The surface this antibody Fv covers is a largely hydrophobic patch, built from two helical stretches and their adjoining loops, with charged residues along one edge. It belongs to a MIP18 family-like domain-containing protein from Pseudomonadota.

Target sequence: MIRAEAMSEPENATVCDSIRDALRMIIDPELGRNIVDLGLIYDVSVEDGGIAHVTMTTTTKGCPASEYLKEAVRNCVWYVPGVEYAEVRLTYEPAWTPDMMAG

Starting design: VH: DVQLQESGPSLVKPSQTLSLTCSVTGDSVTSGFWSWIRKFPGNRLEYMGYVFLAGGAVYNPSLKSRISITRDTSKNQYYLDLNSVTTEDTATYYCANFILPYWGQGTLVTVSA VL: DIVLTQSPATLSVTPGNSVSLSCRASQSIGSMLHWYQQKSHESPRLLIKYAAFSESGIPSRFRGRGRGTRFRLSINSVETEDFGMYFCQQGYDAVLTFGGGTKLEIK

Folding the sequences together gives this model.
């Protein structure tokens, strides 16, 4: 078993990768694809002490689903090992474009 | 502590709709991920789907034409509707919070003429 | 869909011995693999989340490891209360799937 002590020394890049992977379960209701593959997650960082910062967007500014997606992201990130607090910021700078989608 | 409790019929006839309720205490169904899972005879588990957001849902593609998962925030409940059931839908049905230790007790639903 | 293949299907063990259960994913899933135990007449119980992190209250004899496509659950010094079904579950893709399970039984 990996001890909790070993995991309390997070490799911030590893926690960020885990956060990004976890967010793949959230599906954009407009396009029907996961929000990571759509390029809606602009940035993920983790401070010492487990404070996660996620910067995200939506495909359409002012969409009623934007607050629900923001909450889904916060809830999902909350359960990632190494995260004590999750702060999610919604931005439209830059505005999302289809060129941001993965592959 | 979060508790989940399934309720609904234990016997459903083929071609009917199976409707189950999950009652949640200790947390709000308006946030988080709330799922339905079933266990077939022979110990095979199938993740049926989950709901997040008011109306956001992800369904197992094998069920997508027949399944609906909805919630009622005023009752703090969420629901499974599975249409056009056959005997192959006989299983123990669980409600569960996603990736948390909270599962309901399970309810056996038999589909039989 | 991401297929999880658990092996062996059945594992017979004398209490006190150690065992290792395998879960193989059809594609890389990072560390997005969770382990559940289900004893007879009980609901599934989360043991290990994110491949290696013990859920609160889980005995230290349960250990998970793995990344990518290959994951293992180890049980050191199996106790009589450990017999039952063990399932892996991936959370990488939005269409969540379980493995077929491993039955741990007394030899």
């Amino acid at each position: 078993m990996i001890r909790a002590e070993a995991m309390s020394e997070p490799e911030n890049a590893t926690v960020c990768d885990s956060i990004r992977d976890a967010l793949r379960m959230i599906i954009d209701p407009e396009l029907g694809r996961n929000i990571v593959d759509l390029g809606l997650i602009y940035d993920v960082s983790v401070e010492d002490g487990g404070i996660a910062h996620v910067t995200m967007t939506t495909t359409t500014k002012g969409c009623p689903a934007s607050e629900y997606l923001k909450e889904a992201v916060r809830n999902c990130v909350w359960y990632v090992p190494g995260v004590e607090y999750a702060e999610v910021r919604l931005t439209y700078e830059p505005a999302w474009t289809p060129d941001m989608m993965a592959g | 502590d979060v508790q989940l409790q399934e309720s609904g019929p234990s016997l459903v006839k083929p071609s009917q709709t199976l409707s189950l309720t999950c009652s949640v205490t200790g947390d709000s169904v308006t946030s988080g991920f709330w799922s339905w899972i079933r266990k077939f005879p022979g110990n095979r588990l199938e993740y049926m789907g989950y709901v997040f957001l008011a109306g956001g849902a992800v369904y197992n593609p094998s069920l997508k034409s027949r399944i609906s998962i909805t919630r009622d925030t005023s009752k703090n409940q969420y629901y499974l509707d599975l249409n056009s059931v056959t005997t192959e839908d006989t299983a123990t049905y669980y409600c569960a919070n996603f990736i948390l230790p909270y599962w309901g007790q399970g309810t056996l639903v038999t589909v039989s003429a | 869909d991401i297929v999880l293949t658990q092996s062996p299907a059945t594992l017979s063990v004398t209490p006190g011995n150690s065992v290792s259960l395998s879960c193989r994913a059809s594609q890389s899933i990072g560390s997005m693999l969770h382990w559940y135990q289900q004893k007879s007449h009980e609901s599934p119980r989360l043991l290990i989340k994110y491949a290696a992190f013990s859920e609160s209250g889980i005995p230290s004899r349960f250990r998970g490891r793995g990344r990518g496509t290959r994951f293992r659950l180890s049980i050191n010094s199996v106790e009589t209360e450990d017999f039952g079904m063990y399932f892996c579950q991936q959370g990488y893709d939005a269409v969540l799937t379980f493995g077929g399970g491993t039955k741990l039984e007394i030899k």

Residues are numbered sequentially along each chain, not by an antibody convention. Every structure and every gain or loss in binding described here comes from computation, and none has been checked by experiment. Each variant is built on the current lead and compared with it, beginning with the starting design.

Q: Heavy-chain F33, in CDR-H1, rests against the target's I26 and A72. What does F33Y do?

A: The modelled interaction gets weaker, and the variant has no reliable placement on the target. Tyrosine adds only a hydroxyl, so these nonpolar neighbours may offer it neither room nor a hydrogen-bond partner.

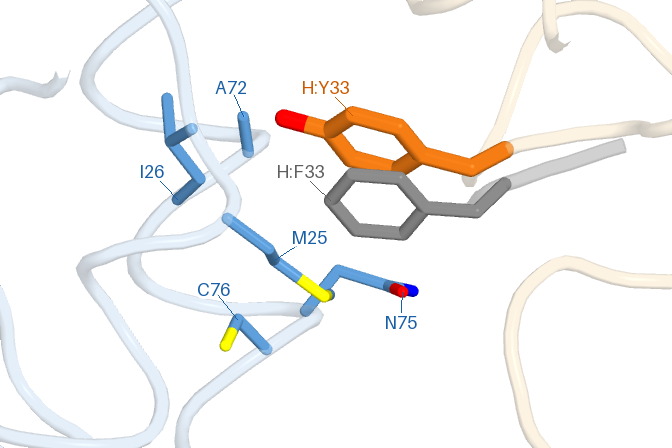
Heavy-chain F33Y near target I26 and A72, with the old side chain gray, the new one orange and target residues blue. Only one of the repeated predictions is pictured each time, with dashes for its possible hydrogen bonds; the text goes by what most predictions agree on, which may be fewer bonds.

Q: Heavy-chain F52, F98 and L100 lie against the target's I27, M25 and Y79, respectively. How does F52I+F98L+L100K fare?

A: This variant weakens the modelled interaction, and its position becomes uncertain. Two rings shrink to aliphatic side chains while a charge replaces a hydrophobic contact. Any of these could cost packing, and their effects cannot be separated.

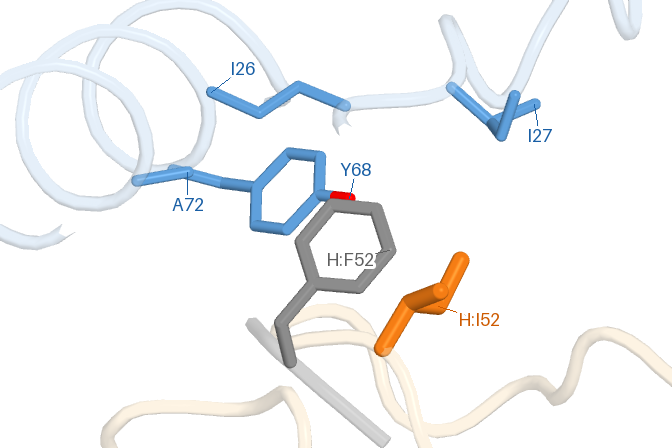
Heavy-chain F52I with target I26, I27, Y68 and A72.

Q: In CDR-H2, heavy-chain L53 leans on the target's Y68. What follows from L53G?

A: A weaker modelled interaction, with no dependable pose. Glycine removes the side chain that meets the tyrosine ring and may also loosen the loop.

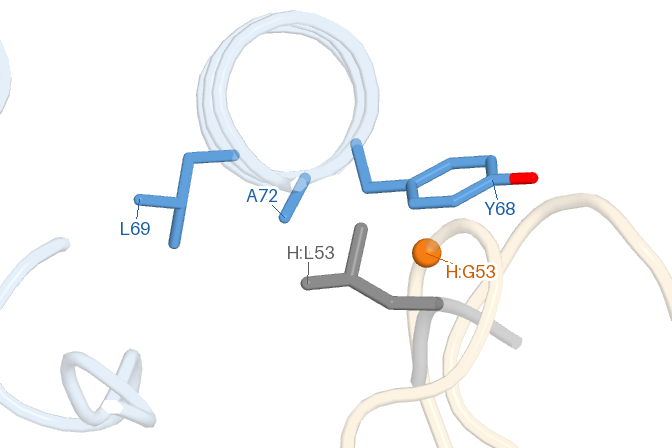
Heavy-chain L53G beside target Y68, L69 and A72.

Q: Heavy-chain F33 covers the target's I26 and A72, and heavy-chain F52 meets its I27. What about F33V+F52D?

A: The modelled interaction weakens, and no clear docking emerges. Two aromatic rings leave the hydrophobic patch together, one replaced by an acid. Lost nonpolar coverage is a plausible cause, though neither mutation can be blamed individually.

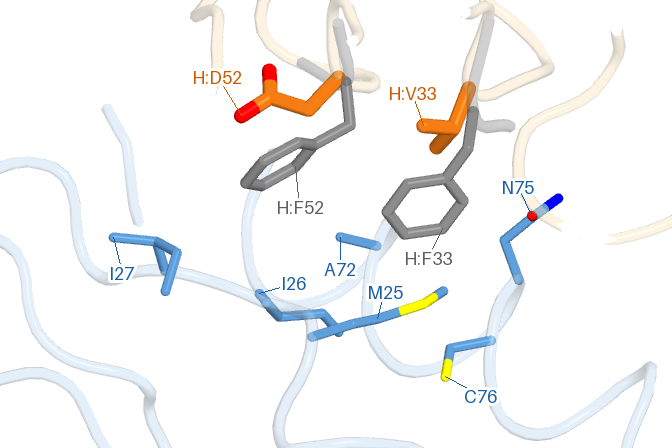
Heavy-chain F33V+F52D around target I26, I27 and A72.

Q: Suppose heavy-chain L53, the partner of the target's Y68, takes a long, charged side chain. What does L53K bring?

A: It makes the modelled interaction weaker and leaves the pose unresolved. Together with the glycine result, this suggests that the position needs hydrophobic bulk, which a flexible, charged lysine supplies poorly. The starting design remains the current lead.

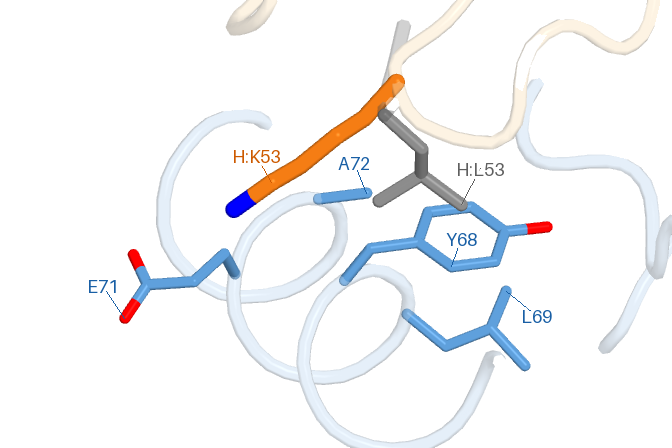
Heavy-chain L53K with target Y68, L69, E71 and A72.

Q: Light-chain G30, in CDR-L1, only grazes the target's D21. What happens with G30H?

A: The modelled interaction becomes much stronger. The histidine hydrogen-bonds to D21 and packs against it, the pose shifts, and light-chain Y50 gains contact with the target's S18. A hydrogen-bond donor probably suits this acidic edge, where glycine has no side chain to offer. G30H is carried forward in the new current lead.

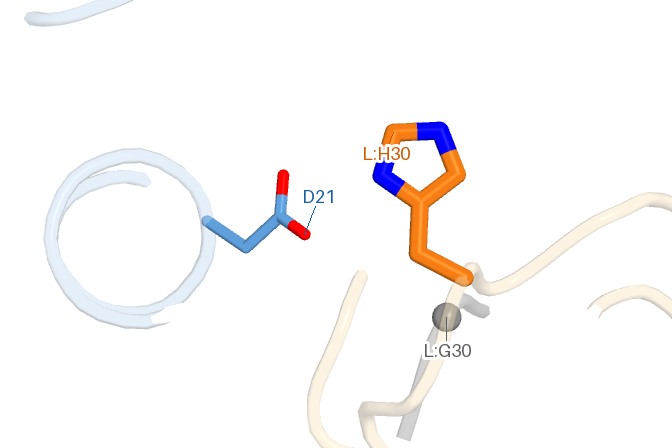
Light-chain G30H next to target D21.

Q: Light-chain D93, in CDR-L3, makes only glancing contact with the target's M25. How does D93S turn out?

A: The modelled interaction is far weaker. Serine holds no consistent target contact, and the pose moves: heavy-chain Y50 now packs against the target's M25, heavy-chain L53 against A72, and light-chain F53 against P10. These contacts do not explain the loss. The aspartate may support the loop's shape or contribute a useful charge.

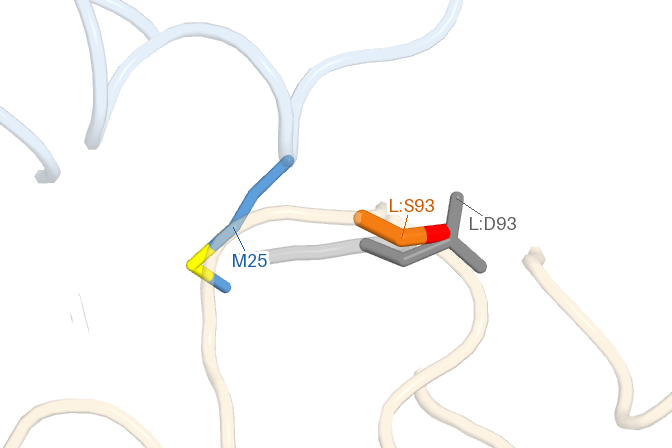
Light-chain D93S near target M25.

Q: Light-chain M32, in CDR-L1, lies across the target's D21 and A22. What is the effect of M32I?

A: The modelled interaction weakens sharply, and the complex has no trustworthy arrangement. Both residues are hydrophobic, so shape is the likely issue. Methionine is slender and can bend along a helix, whereas isoleucine branches close to the backbone.

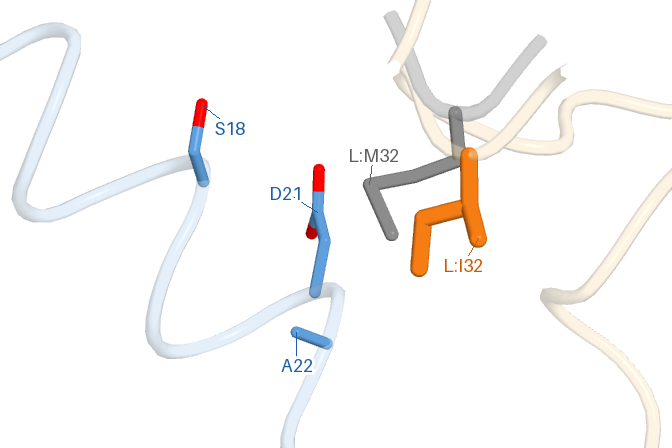
Light-chain M32I with target S18, D21 and A22.

Q: Heavy-chain A54 touches the target's Y68, heavy-chain I99 in CDR-H3 meets its C76 and Y79, and light-chain V95 has no regular target contact. What comes of heavy-chain A54M+I99Y with light-chain V95H?

A: Here the modelled interaction gets stronger. Heavy-chain M54 packs against the target's Y68 and heavy-chain Y99 against its Y79, while light-chain H95 still has no steady partner. The pose shifts, bringing light-chain F53 onto the target's P10. Larger side chains may cover the two tyrosines better, but no single mutation can take the credit. All three join the current lead.

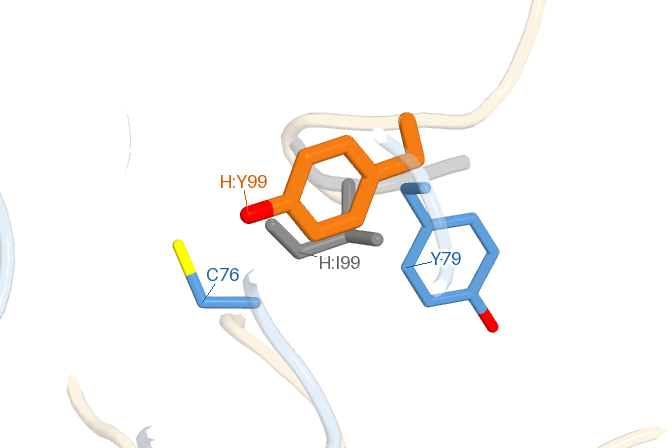
Heavy-chain I99Y beside target C76 and Y79.

Q: Light-chain Y92 packs against the target's D21 and R24 and hydrogen-bonds to R24 through its backbone, while light-chain D93 brushes R24 and M25. Where does Y92W+D93S lead?

A: To a much weaker modelled interaction. Tryptophan keeps the tyrosine's contacts, but serine only skims M25. As the pose shifts, heavy-chain F33 loses the target's C76 and light-chain F53 loses its P10. Since D93S was costly alone in an earlier lead, it could account for the drop, leaving the effect of tryptophan unknown.

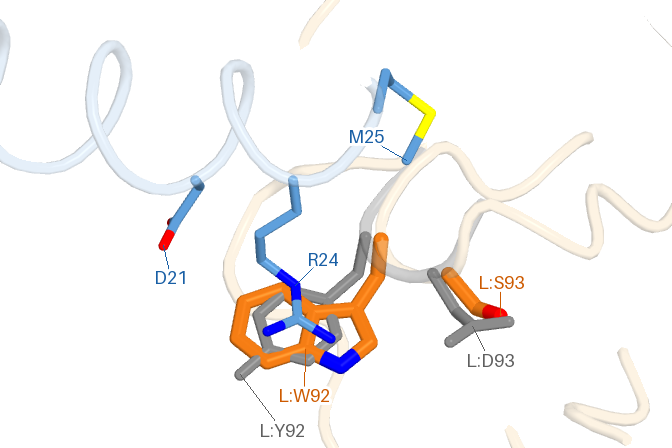
Light-chain Y92W+D93S with target D21, R24 and M25.

Q: Light-chain F53, in CDR-L2, rests on the target's P10 and P81, and light-chain Y92 engages its D21 and R24. What does F53H+Y92K do?

A: The modelled interaction loses a great deal of strength. Histidine keeps only P81. Lysine still packs against D21, but loses the backbone hydrogen bond and sets a positive charge near R24. Repulsion and reduced packing probably both contribute, outweighing a new salt bridge between light-chain R67 and the target's D17.

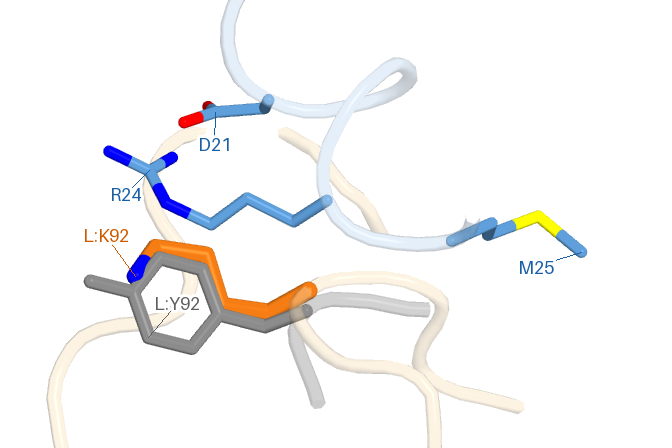
Light-chain Y92K among target D21, R24 and M25.

Q: Light-chain S54 just reaches the target's R3, and light-chain D93 lightly touches its R24 and M25. How does S54Q+D93F compare?

A: Its modelled interaction is much weaker. Glutamine finds no lasting contact, and phenylalanine only grazes R24 and M25. Heavy-chain L100 gains the target's Y79, while light-chain Y50 loses its S18. These small changes explain little, but every variant lacking the aspartate has suffered. Its negative charge near the target's R24 may matter.

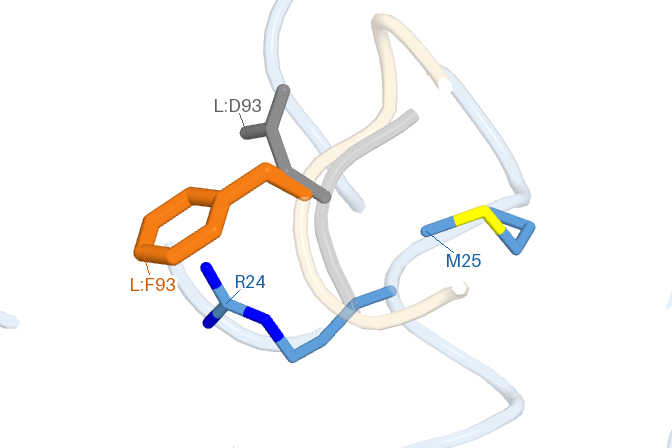
Light-chain D93F near target R24 and M25.

Q: Heavy-chain V58, in CDR-H2, sits against the target's I27, and light-chain Y92 against its D21 and R24. What results from heavy-chain V58L with light-chain Y92Q?

A: The modelled interaction falls off steeply, with no convincing pose. Leucine may fit poorly where the compact valine sits, and glutamine lacks a broad ring to lay against the target's side chains. Either or both could be responsible.

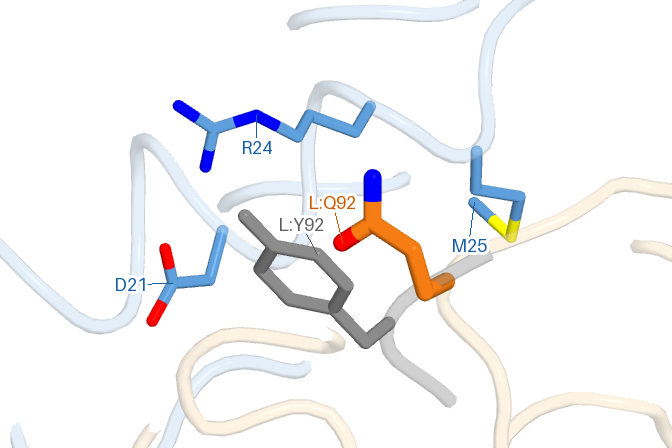
Light-chain Y92Q with target D21, R24 and M25.

Q: In CDR-L2, light-chain Y50 spans the target's S18, V80 and P81, while light-chain A52 makes no consistent contact. What about Y50V+A52Y?

A: A far weaker modelled interaction results, and the placement is undetermined. Valine probably cannot bridge the same surface, and a tyrosine two positions along may point the wrong way or crowd the site.

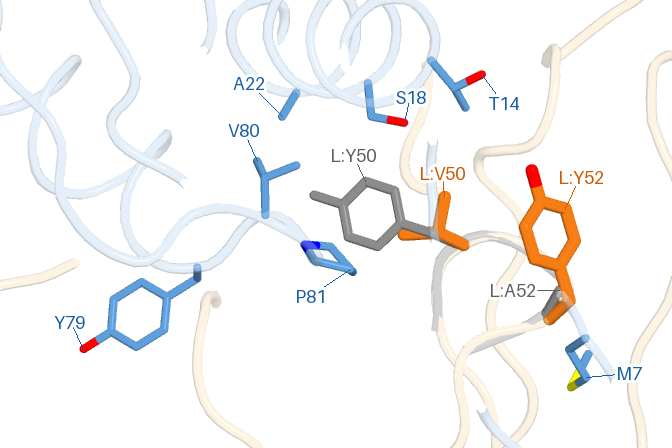
Light-chain Y50V+A52Y around target S18, V80 and P81.

Q: Heavy-chain V58 contacts the target's I27, and light-chain F53 its P10 and P81. How does heavy-chain V58G with light-chain F53M perform?

A: It greatly weakens the modelled interaction, and no firm pose is found. Glycine gives up a hydrophobic contact, and methionine lacks the flat face that aromatic rings present to proline. The share of each is unknown.

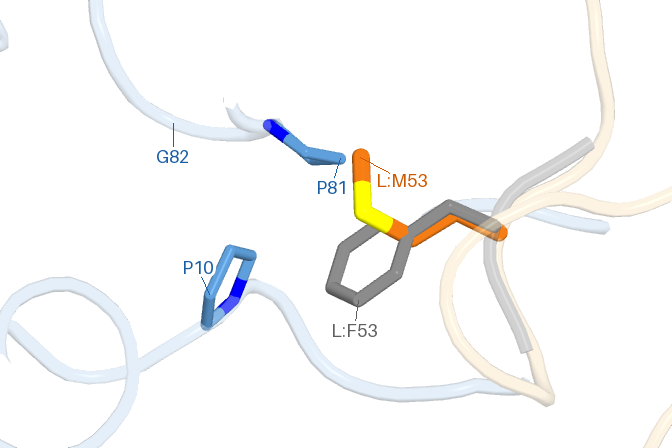
Light-chain F53M with target P10, P81 and G82.

Q: In the current lead, heavy-chain F52 rests on the target's I26, and heavy-chain G56 has no steady contact. What happens with F52D+G56F?

A: The modelled interaction grows stronger. Aspartate has no stable target partner, but the new phenylalanine packs against the target's I27 and P29. The pose shifts: heavy-chain S31 makes a backbone hydrogen bond to the target's N75, heavy-chain L53 leaves Y68 and gains N75, and heavy-chain M54 gains L69. Heavy-chain F33 loses the target's C76, and light-chain F53 its P10.

Moving the ring along CDR-H2 may cover the target's loop better. F52D also appeared in a weaker variant, with F33V, so its effect may depend on its neighbours, and neither mutation is tested alone. Both are kept.

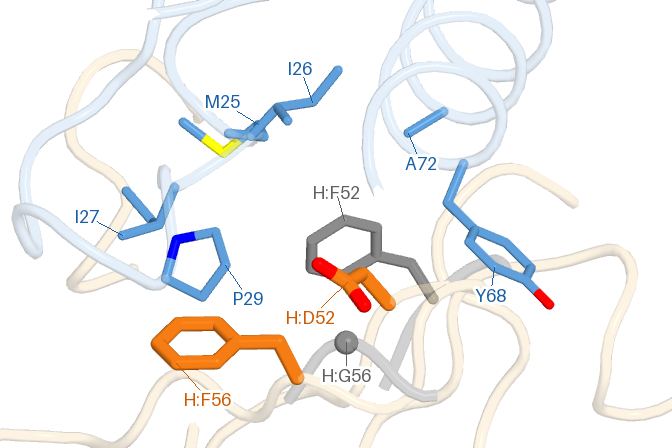
Heavy-chain F52D+G56F with target I26, I27 and P29.

That variant is the best overall, with a confidently predicted interface and a modelled interaction far stronger than at the start. It carries heavy-chain F52D+A54M+G56F+I99Y and light-chain G30H+V95H.

Final design: VH: DVQLQESGPSLVKPSQTLSLTCSVTGDSVTSGFWSWIRKFPGNRLEYMGYVDLMGFAVYNPSLKSRISITRDTSKNQYYLDLNSVTTEDTATYYCANFYLPYWGQGTLVTVSA VL: DIVLTQSPATLSVTPGNSVSLSCRASQSIHSMLHWYQQKSHESPRLLIKYAAFSESGIPSRFRGRGRGTRFRLSINSVETEDFGMYFCQQGYDAHLTFGGGTKLEIK

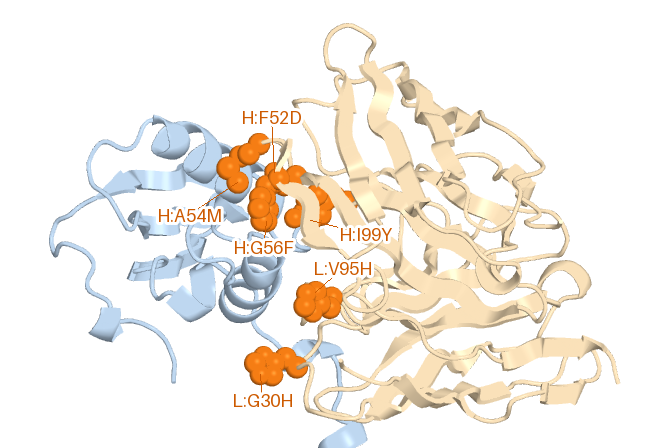
The whole final complex, with the target pale blue, the binder pale orange and side chains that differ from the start as orange spheres.

What does this target want from a binder? The predictions favor broad hydrophobic coverage. In the heavy chain, that means phenylalanine at 33 against the target's I26 and A72, leucine at 53 along its E71, A72 and N75, and methionine at 54 on its Y68 and L69. Heavy-chain F56 and V58 cover the target's I27, F98 meets its M25, and Y99 and L100 meet its Y79. Hydrogen bonds from heavy-chain Y50 to the target's M25 backbone and from the heavy-chain S31 backbone to the target's N75 accompany this packing.

In the light chain, the clearest single predicted gain is a histidine at 30, hydrogen-bonded to the target's D21. The predictions also favor a flexible methionine at 32, aspartate at 93 despite its slight contact, and aromatic rings at 50 and 53 over the target's P81 and at 92 against its D21 and R24, although those rings are only changed in combinations.

They disfavor a hydroxyl on the heavy-chain F33 ring, glycine or lysine at heavy-chain 53, isoleucine at light-chain 32 and, less certainly, a positive charge beside the target's R24 or the removal of an aromatic ring without replacing its coverage.